The binder covers a surface of a bacterial ABC transporter ATPase where strands, loops and helices meet, mixing leucines and aromatic rings with charged side chains and exposed backbone.

Target: MIVDFKNIPLDSRIWVYQSCIDFNENQVNIINEKCTLFLKNWKAHGNDLESSFLVKNNRFIIIAVNESYNSIGGCSIDYSLQLIKEISDTINLDLLDRLKINYRLGEEIDSIKLSDLKNKIKSGSFSPETIIFNTTVKTKEELNDNFEISINSSWLSKFI

Starting binder, a 64-residue minibinder: RYLTKEEALEIFKKAVQMVKDGEVEDLEDALKYLEENEGKKKGYPKSYLNQDAFVEFVEELAKQ

Co-folded model of the target and the binder:
């Protein structure tokens, strides 16, 4: 059962997928269509899952599941990954690279490779206070509270 | 098939060790090497596709 993202509980489990460039309107329409179809039919252990999705900042796809009644199994997670792979191929954007770092550049979002992070700090282009998008958030509450955080407050602090 | 959480964590740990040992320059190169040499044997495309494993890996780093 698919619900509006504003209505799924704060303790709902989420998965974040990111792009290195913004989605255009056609790509957003494709994402909406494919996510809606998948989540309508998504089940765990033969039961319907209360689920949702969000396209955030024209850059991120968030999948959310309320596990209060049914826990998601490993096989169900594999199906959601197949959905993201299919979307990735259809819109011709890599949504599965977790070693890309999206960061704030004014009002815009740009990206670098994790391997470039030290050089960006050394050159002064980045600082420990640079705002990045934390794709490791695990719940809707963490997404609300800890999505845009400084490098120094994030897991990236271990790579500088 | 995709990696289990446990399989992906093992790949991440190997990759970090390869970088520490100087076998490769960075984590991306280590993961590419491991995917090309170990991933084909297990039938999976990329180790970091398992988000739960990636999150657990970064949480373990934060504890050090």
């Amino acid at each position: 059962m698919i619900v509006d993202f504003k209505n799924i509980p704060l303790d709902s489990r989420i998965w974040v997928y990111q792009s290195c460039i913004d989605f255009n309107e056609n790509q957003v329409n494709i994402i909406n269509e494919k996510c809606t179809l998948f989540l309508k039919n998504w089940k765990a252990h033969g039961n319907d899952l209360e689920s949702s999705f969000l396209v955030k900042n024209n850059r991120f796809i968030i999948i959310a599941v309320n596990e209060s009644y049914n826990s998601i199994g490993g096989c169900s997670i594999d199906y959601s990954l197949q959905l993201i792979k299919e979307i990735s191929d259809t819109i011709n954007l890599d949504l599965l690279d977790r070693l890309k770092i999206n960061y704030r550049l004014g009002e815009e979002i740009d990206s670098i490779k994790l391997s470039d992070l030290k050089n960006k700090i050394k050159s002064g282009s980045f600082s420990p206070e640079t705002i990045i998008f934390n794709t490791t958030v695990k719940t809707k509450e963490e997404l609300n509270d800890n999505f845009e955080i400084s490098i120094n407050s994030s897991w990236l602090s271990k790579f500088i | 098939r995709y990696l289990t959480k446990e399989e992906a964590l093992e790949i991440f740990k190997k990759a970090v060790q390869m970088v520490k040992d100087g076998e490769v320059e960075d984590l991306e190169d280590a993961l590419k090497y491991l995917e090309e040499n170990e991933g084909k044997k297990k039938g999976y495309p990329k180790s970091y596709l398992n988000q739960d494993a990636f999150v657990e890996f970064v949480e373990e780093l934060a504890k050090q």

All outcomes here are predictions from modeled complexes, so neither structures nor binding are measured. Every change is made in the binder and compared with the best design so far, the parent sequence.

## Trial 1: Positions 28 and 54

Q: Binder Glu28 hydrogen-bonds to the target's Ser115, while Phe54 lies against its Arg98, Leu99, Thr136 and Trp155. What do E28P and F54L do?

A: The variant scores below the parent sequence and has no reliable placement. Proline cannot make that side-chain bond, and leucine may underfill the ring's site.

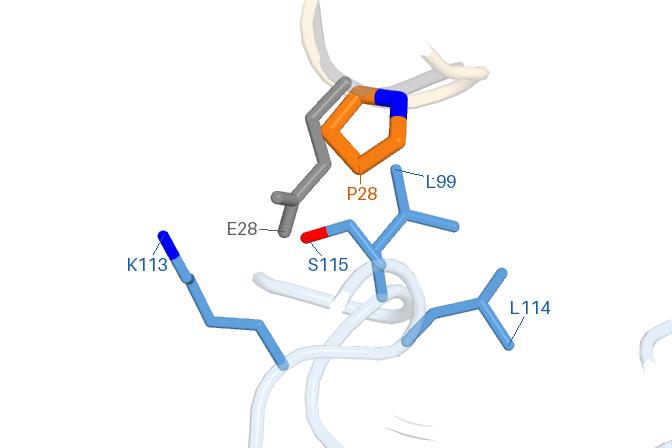
E28P, overlaid on the earlier pose near target Leu99 and Ser115, with the old side chain gray, the new orange and target residues blue. Each close-up shows one of several predicted models, with close polar atoms joined by dashes; the text counts only contacts that most of the models share.

## Trial 2: Positions 54 and 55

Q: What if F54L comes with V55R, replacing a valine that touches the target's Thr136 and Lys138?

A: Predicted affinity falls, and the pose is uncertain. Arginine might repel Lys138, but the missing ring could also be responsible.

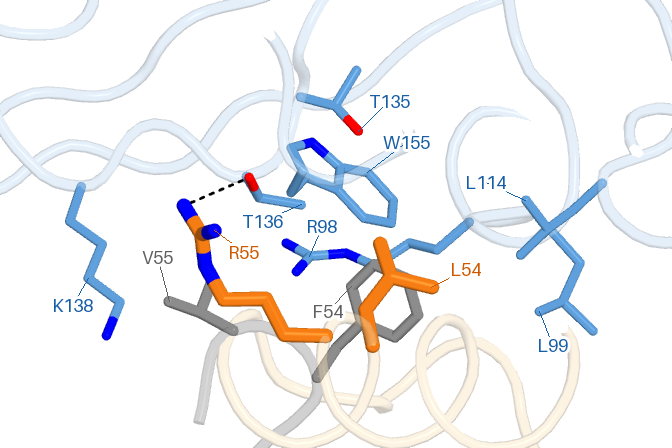
F54L and V55R near target Thr136, Lys138 and Trp155.

## Trial 3: Position 55

Q: How does V55H fare alone, at that same contact with the target's Thr136 and Lys138?

A: It is predicted to destabilize the complex. No dependable pose emerges; perhaps a ring is too bulky here.

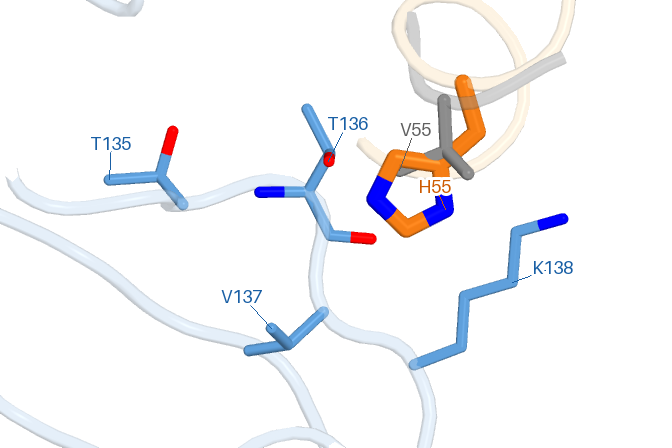
V55H beside target Thr136 and Lys138.

## Trial 4: Position 61

Q: Binder Leu61 rests on the target's Phe159. What happens with L61I?

A: Predicted affinity holds about steady. Isoleucine, similarly sized and nonpolar, keeps the contact, and the parent sequence stays.

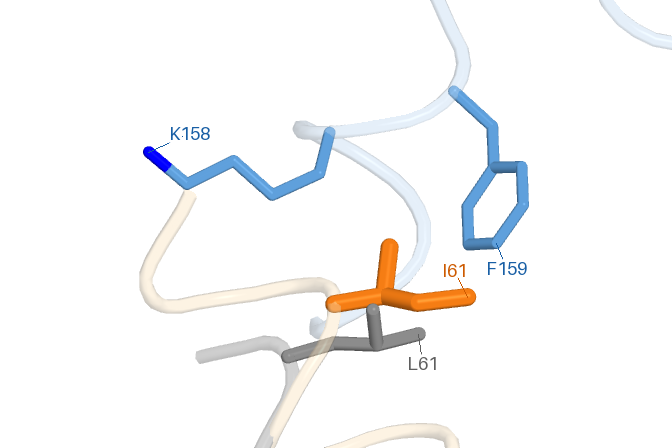
L61I beside target Lys158 and Phe159.

## Trial 5: Positions 49 and 54

Q: Binder Leu49 touches the target's Leu96, and Phe54 sits between its Leu99 and Trp155. What follows from L49R with F54H?

A: The pair scores below the parent sequence, without a trustworthy pose. Both changes put polar groups against nonpolar surface, so either could be costly.

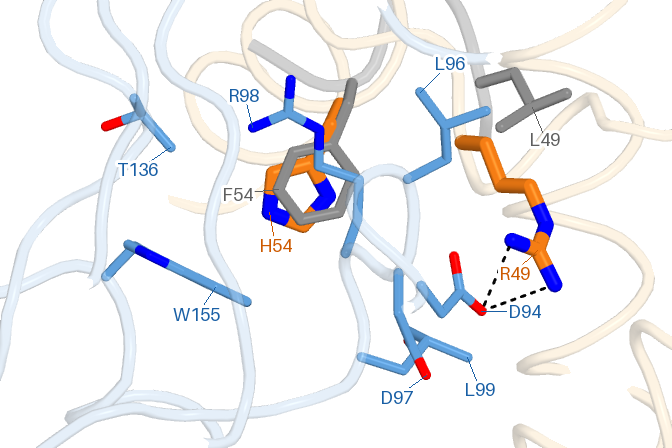
L49R and F54H near target Leu96, Leu99 and Trp155.

## Trial 6: Positions 28 and 58

Q: Binder Glu28 meets the target's Leu99 and Ser115, and Val58 its Thr136 and Trp155. What about E28Y with V58Y?

A: Predicted affinity falls. The binder's placement is unresolved, so crowding by either ring is only a guess.

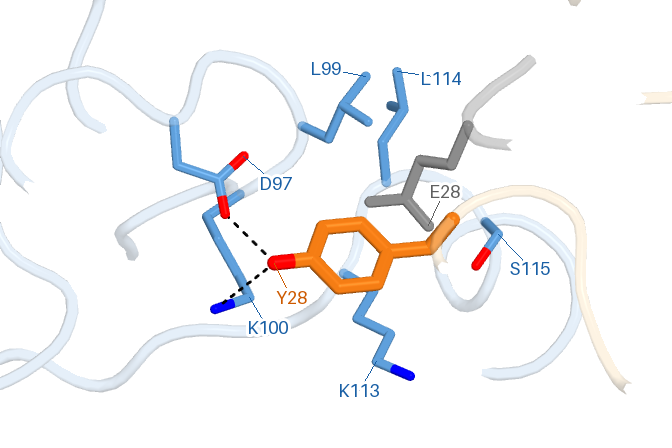
E28Y near target Leu99, Leu114 and Ser115.

## Trial 7: Position 61

Q: What does L61Q do to the leucine contact with the target's Phe159?

A: The variant scores about level and is not kept. Glutamine leaves Phe159 and only grazes the target's Lys158, suggesting that this contact contributes little.

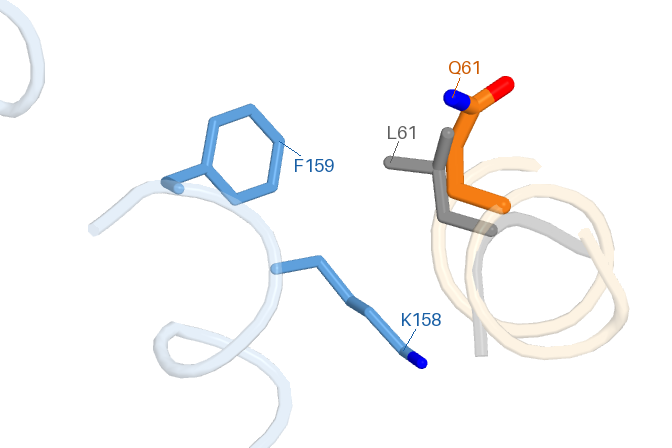
L61Q beside target Lys158 and Phe159.

## Trial 8: Position 26

Q: Binder Asp26, in a loop, touches the target's Ser115. What comes of D26Y?

A: It is predicted to stabilize the complex and enters the parent sequence. Tyrosine touches the same serine, so the contacts offer no clear explanation, though a ring may cover more surface.

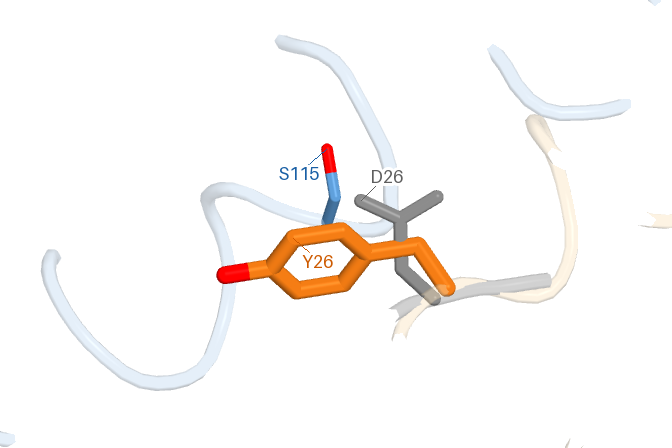
D26Y beside target Ser115.

## Trial 9: Positions 2 and 49

Q: Binder Tyr2 now leans on the target's Leu81 and Gln82, while Leu49 only brushes its Leu81, Leu96 and Arg98. How do Y2F and L49A fare?

A: Predicted affinity rises, and both are kept. Phe2 also reaches the target's Lys85. Ala49 nestles against Leu96 and bonds to Arg98 through its backbone, while binder Lys46 gains a salt bridge to target Asp94. The smaller residue may let the loop settle closer, though neither change is tested alone.

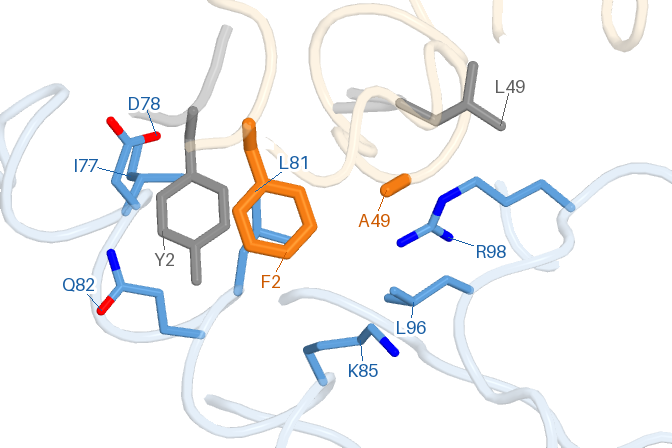
Y2F and L49A near target Leu81, Lys85, Leu96 and Arg98.

## Trial 10: Positions 28, 50 and 54

Q: Binder Glu28 bonds to the backbone of target Leu114 and Ser115, Asn50 skims target Arg98, and Phe54 packs against it. What do E28K, N50R and F54Y do?

A: The variant scores far below the parent sequence, with no convincing pose. Lysine cannot accept hydrogen bonds, arginine may repel Arg98, and tyrosine's hydroxyl may not fit; their effects cannot be separated.

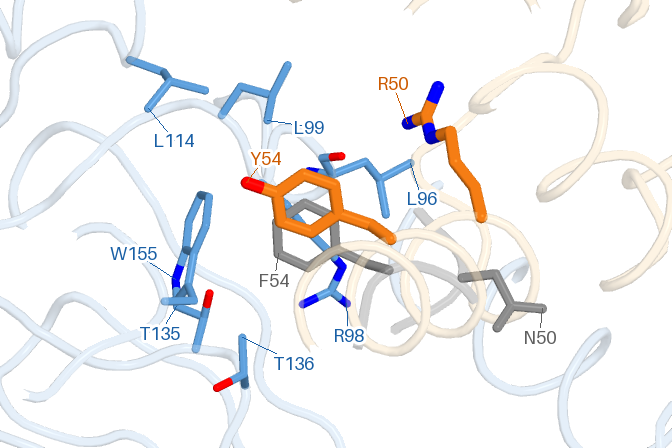
N50R and F54Y, overlaid on the earlier pose near target Arg98, Leu99 and Trp155.

## Trial 11: Positions 2, 49 and 55

Q: Binder Phe2 covers the target's Leu81, Ala49 its Leu96, and Val55 its Thr136 and Lys138. What happens with F2W, A49S and V55A?

A: Predicted affinity falls sharply. Trp2 trades target Gln82 for Asp78, and Ser49 keeps alanine's contacts. Ala55 loses Thr136, and binder Gln51 loses its bond to target Thr135, so a looser hold on that loop may contribute.

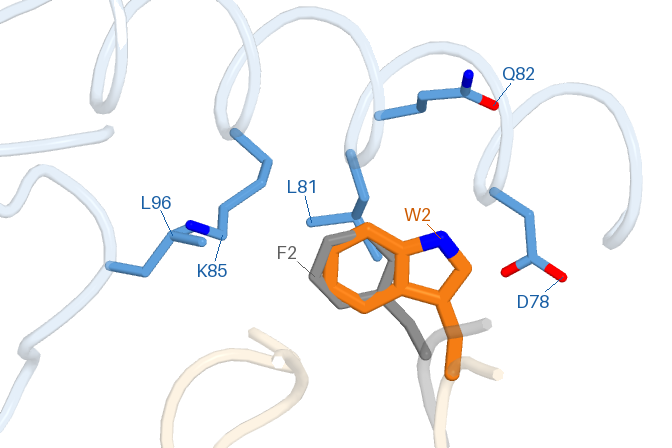
F2W near target Asp78, Leu81 and Lys85.

## Trial 12: Positions 16 and 28

Q: Binder Val16 has no steady partner, and Glu28 bonds to the backbone of target Leu114 and Ser115. What about V16M with E28D?

A: The pair scores above the parent sequence and is carried forward. Met16 reaches target Phe159, Asp28 bonds to both backbone and side chain of Ser115, and binder Leu27 gains Leu114. The added nonpolar packing may matter as much as the shorter acid.

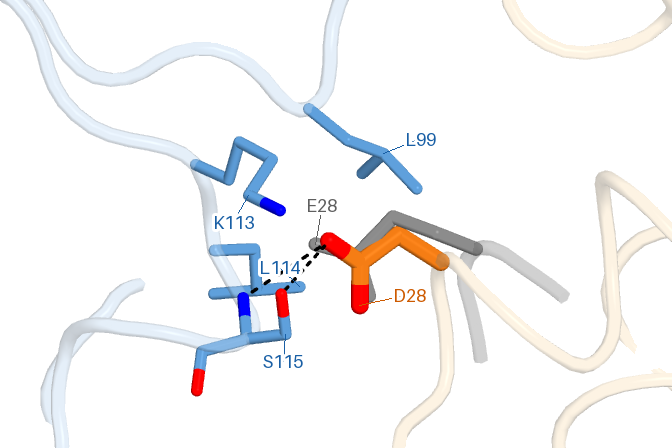
E28D near target Leu99, Leu114 and Ser115.

## Trial 13: Positions 27 and 48

Q: Binder Leu27 spans the target's Leu99, Leu114 and Phe159, and Tyr48 lies along its Leu96, Asp97 and Arg98. What do L27I and Y48F do?

A: They are predicted to destabilize the complex greatly. Ile27 retains only Phe159, and Phe48 scarcely reaches Arg98. Leucine's shape, tyrosine's hydroxyl or both seem to matter.

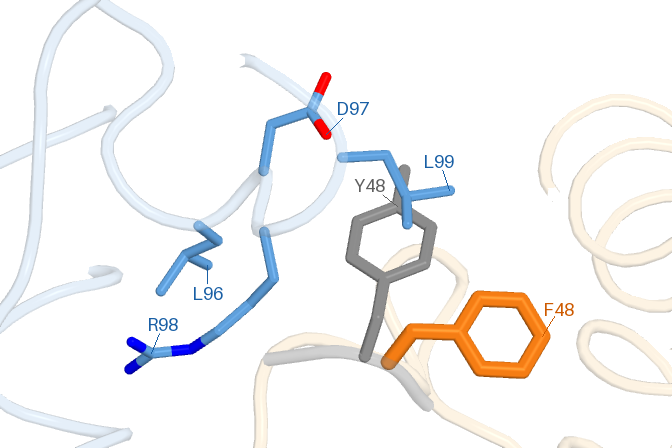
Y48F near target Leu96, Asp97 and Arg98.

## Trial 14: Positions 27 and 51

Q: Binder Gln51 bonds to the backbone of target Val16, Thr135 and Val137, and Leu27 bridges three nonpolar target residues. How do L27M and Q51R fare?

A: Predicted affinity falls. Met27 keeps only target Leu114, while Arg51 loses the Val16 bond and approaches the target's Arg98. Thinner packing and charge repulsion are both plausible costs.

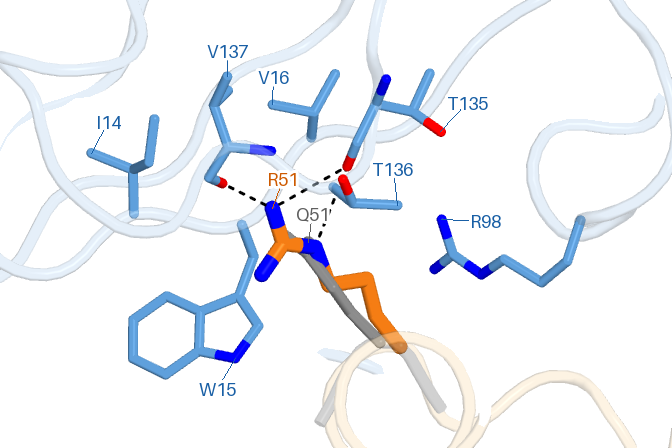
Q51R near target Val16, Arg98 and Thr135.

## Trial 15: Positions 28 and 59

Q: Binder Asp28 bonds to the target's Ser115, and Glu59 pairs with its Lys138. What follows from D28N with E59G?

A: The variant scores about the same and is set aside. Asn28 keeps the bond to Ser115's backbone, while the salt bridge disappears. Neither charge appears essential.

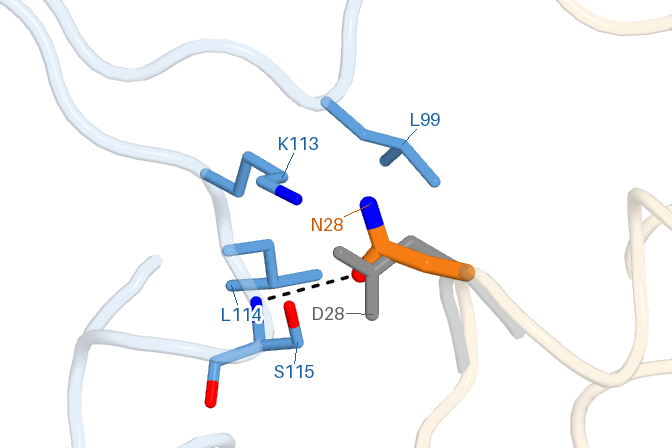
D28N near target Leu99 and Ser115.

## Trial 16: Positions 58 and 61

Q: Binder Val58 touches the target's Trp155, and Leu61 its Phe159. What comes of V58Q with L61M?

A: The pair scores far below the parent sequence. Both new side chains touch more target residues, yet binder Gln51 and Asp52 lose bonds to target Thr135 and Trp15. The longer side chains may displace their helix.

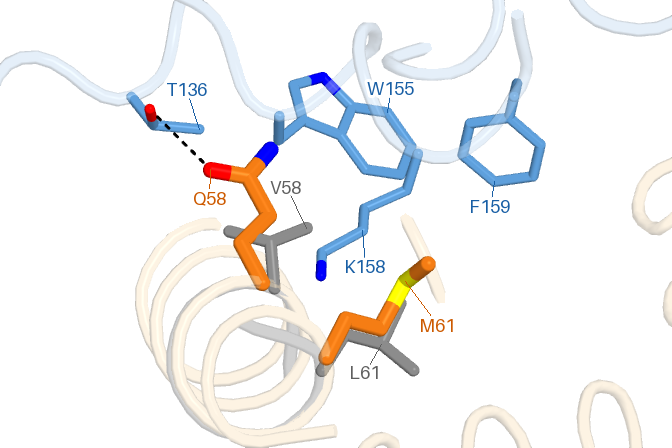
V58Q and L61M near target Thr136, Trp155 and Phe159.

## Trial 17: Positions 28 and 51

Q: Binder Asp28 and Gln51 both hydrogen-bond to target backbone, at Ser115 and at Val16, Thr135 and Val137 respectively. What do D28S and Q51L do?

A: Predicted affinity falls. Ser28 hardly reaches the target, and Leu51 packs against target Trp15, Val16 and Arg98 without hydrogen bonds. Packing apparently cannot replace the lost polar links.

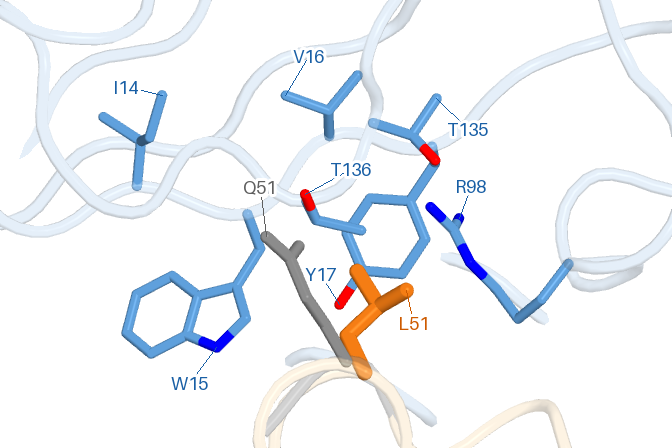
Q51L near target Trp15, Val16 and Arg98.

## Trial 18: Positions 28 and 44

Q: Binder Asp28 engages the target's Ser115, and Tyr44 rests on its Lys85. What about D28E with Y44E?

A: Predicted affinity barely moves, and the parent sequence stands. Glu28 bonds to the backbone of target Leu114 and Ser115, while Glu44 finds no lasting partner. Either acid seems to serve at 28.

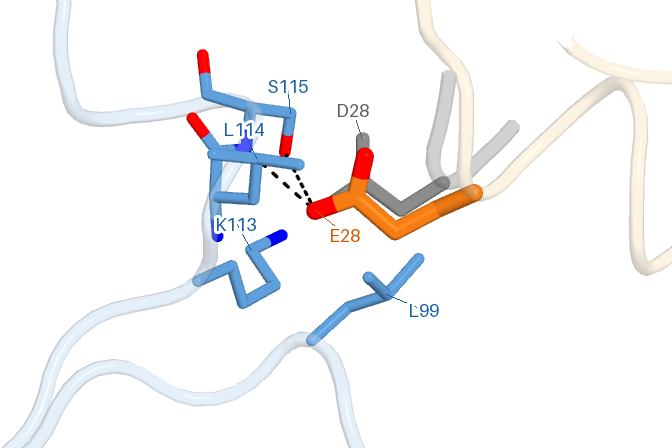
D28E near target Leu114 and Ser115.

## Trial 19: Positions 12, 31 and 55

Q: Binder Phe12 has no steady contact, Leu31 touches the target's Leu99, and Val55 its Thr136 and Lys138. How do F12Y, L31V and V55N fare?

A: Together they are predicted to stabilize the complex, and all are kept. Tyr12 joins Val31 on Leu99, and Asn55 bonds to Thr136's backbone. Either new contact could help, although binder Asp52 loses its bond to target Trp15.

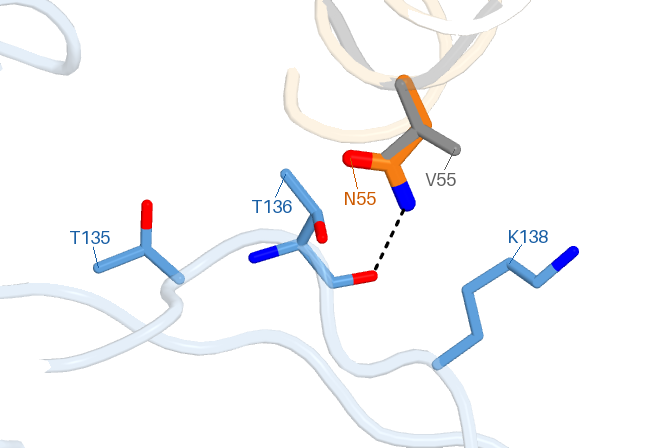
V55N near target Thr136 and Lys138.

## What the target wants

The best design carries Y2F, F12Y, V16M, D26Y, E28D, L31V, L49A and V55N. It scores far above the start, with a confidently modeled interface.

Final binder: RFLTKEEALEIYKKAMQMVKDGEVEYLDDAVKYLEENEGKKKGYPKSYANQDAFNEFVEELAKQ

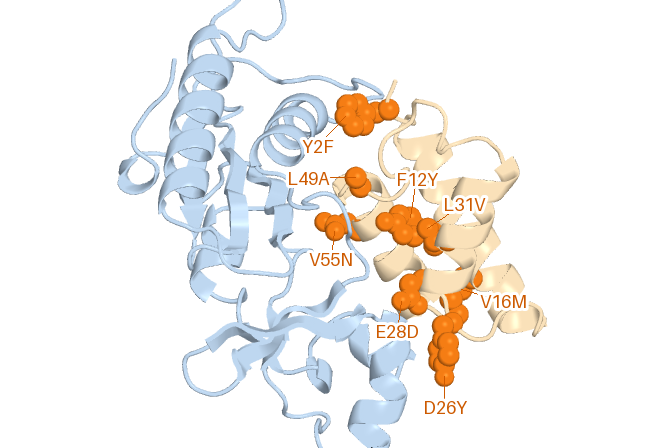
The final complex, with the target pale blue, the binder pale orange and changed side chains as orange spheres.

The predictions favor a nonpolar core around the target's Leu99, Leu114 and Trp155, supplied chiefly by binder Leu27 and Phe54, with Tyr12, Val31 and Val58 alongside. They also favor side chains that bond to exposed target backbone: an acid or asparagine at binder position 28, glutamine at 51 and probably asparagine at 55. In the binder's loops, they prefer tyrosine at 26 and support Phe2, Tyr48 and a small residue at 49. Positions 59 and 61 look more tolerant.

They discourage histidine at 55, replacing Leu27, Gln51 or Phe54, enlarging Val58, and placing positive charge near the target's Arg98 or Lys138. Only the first of these warnings rests on a single change; the others are inferred from changes made together.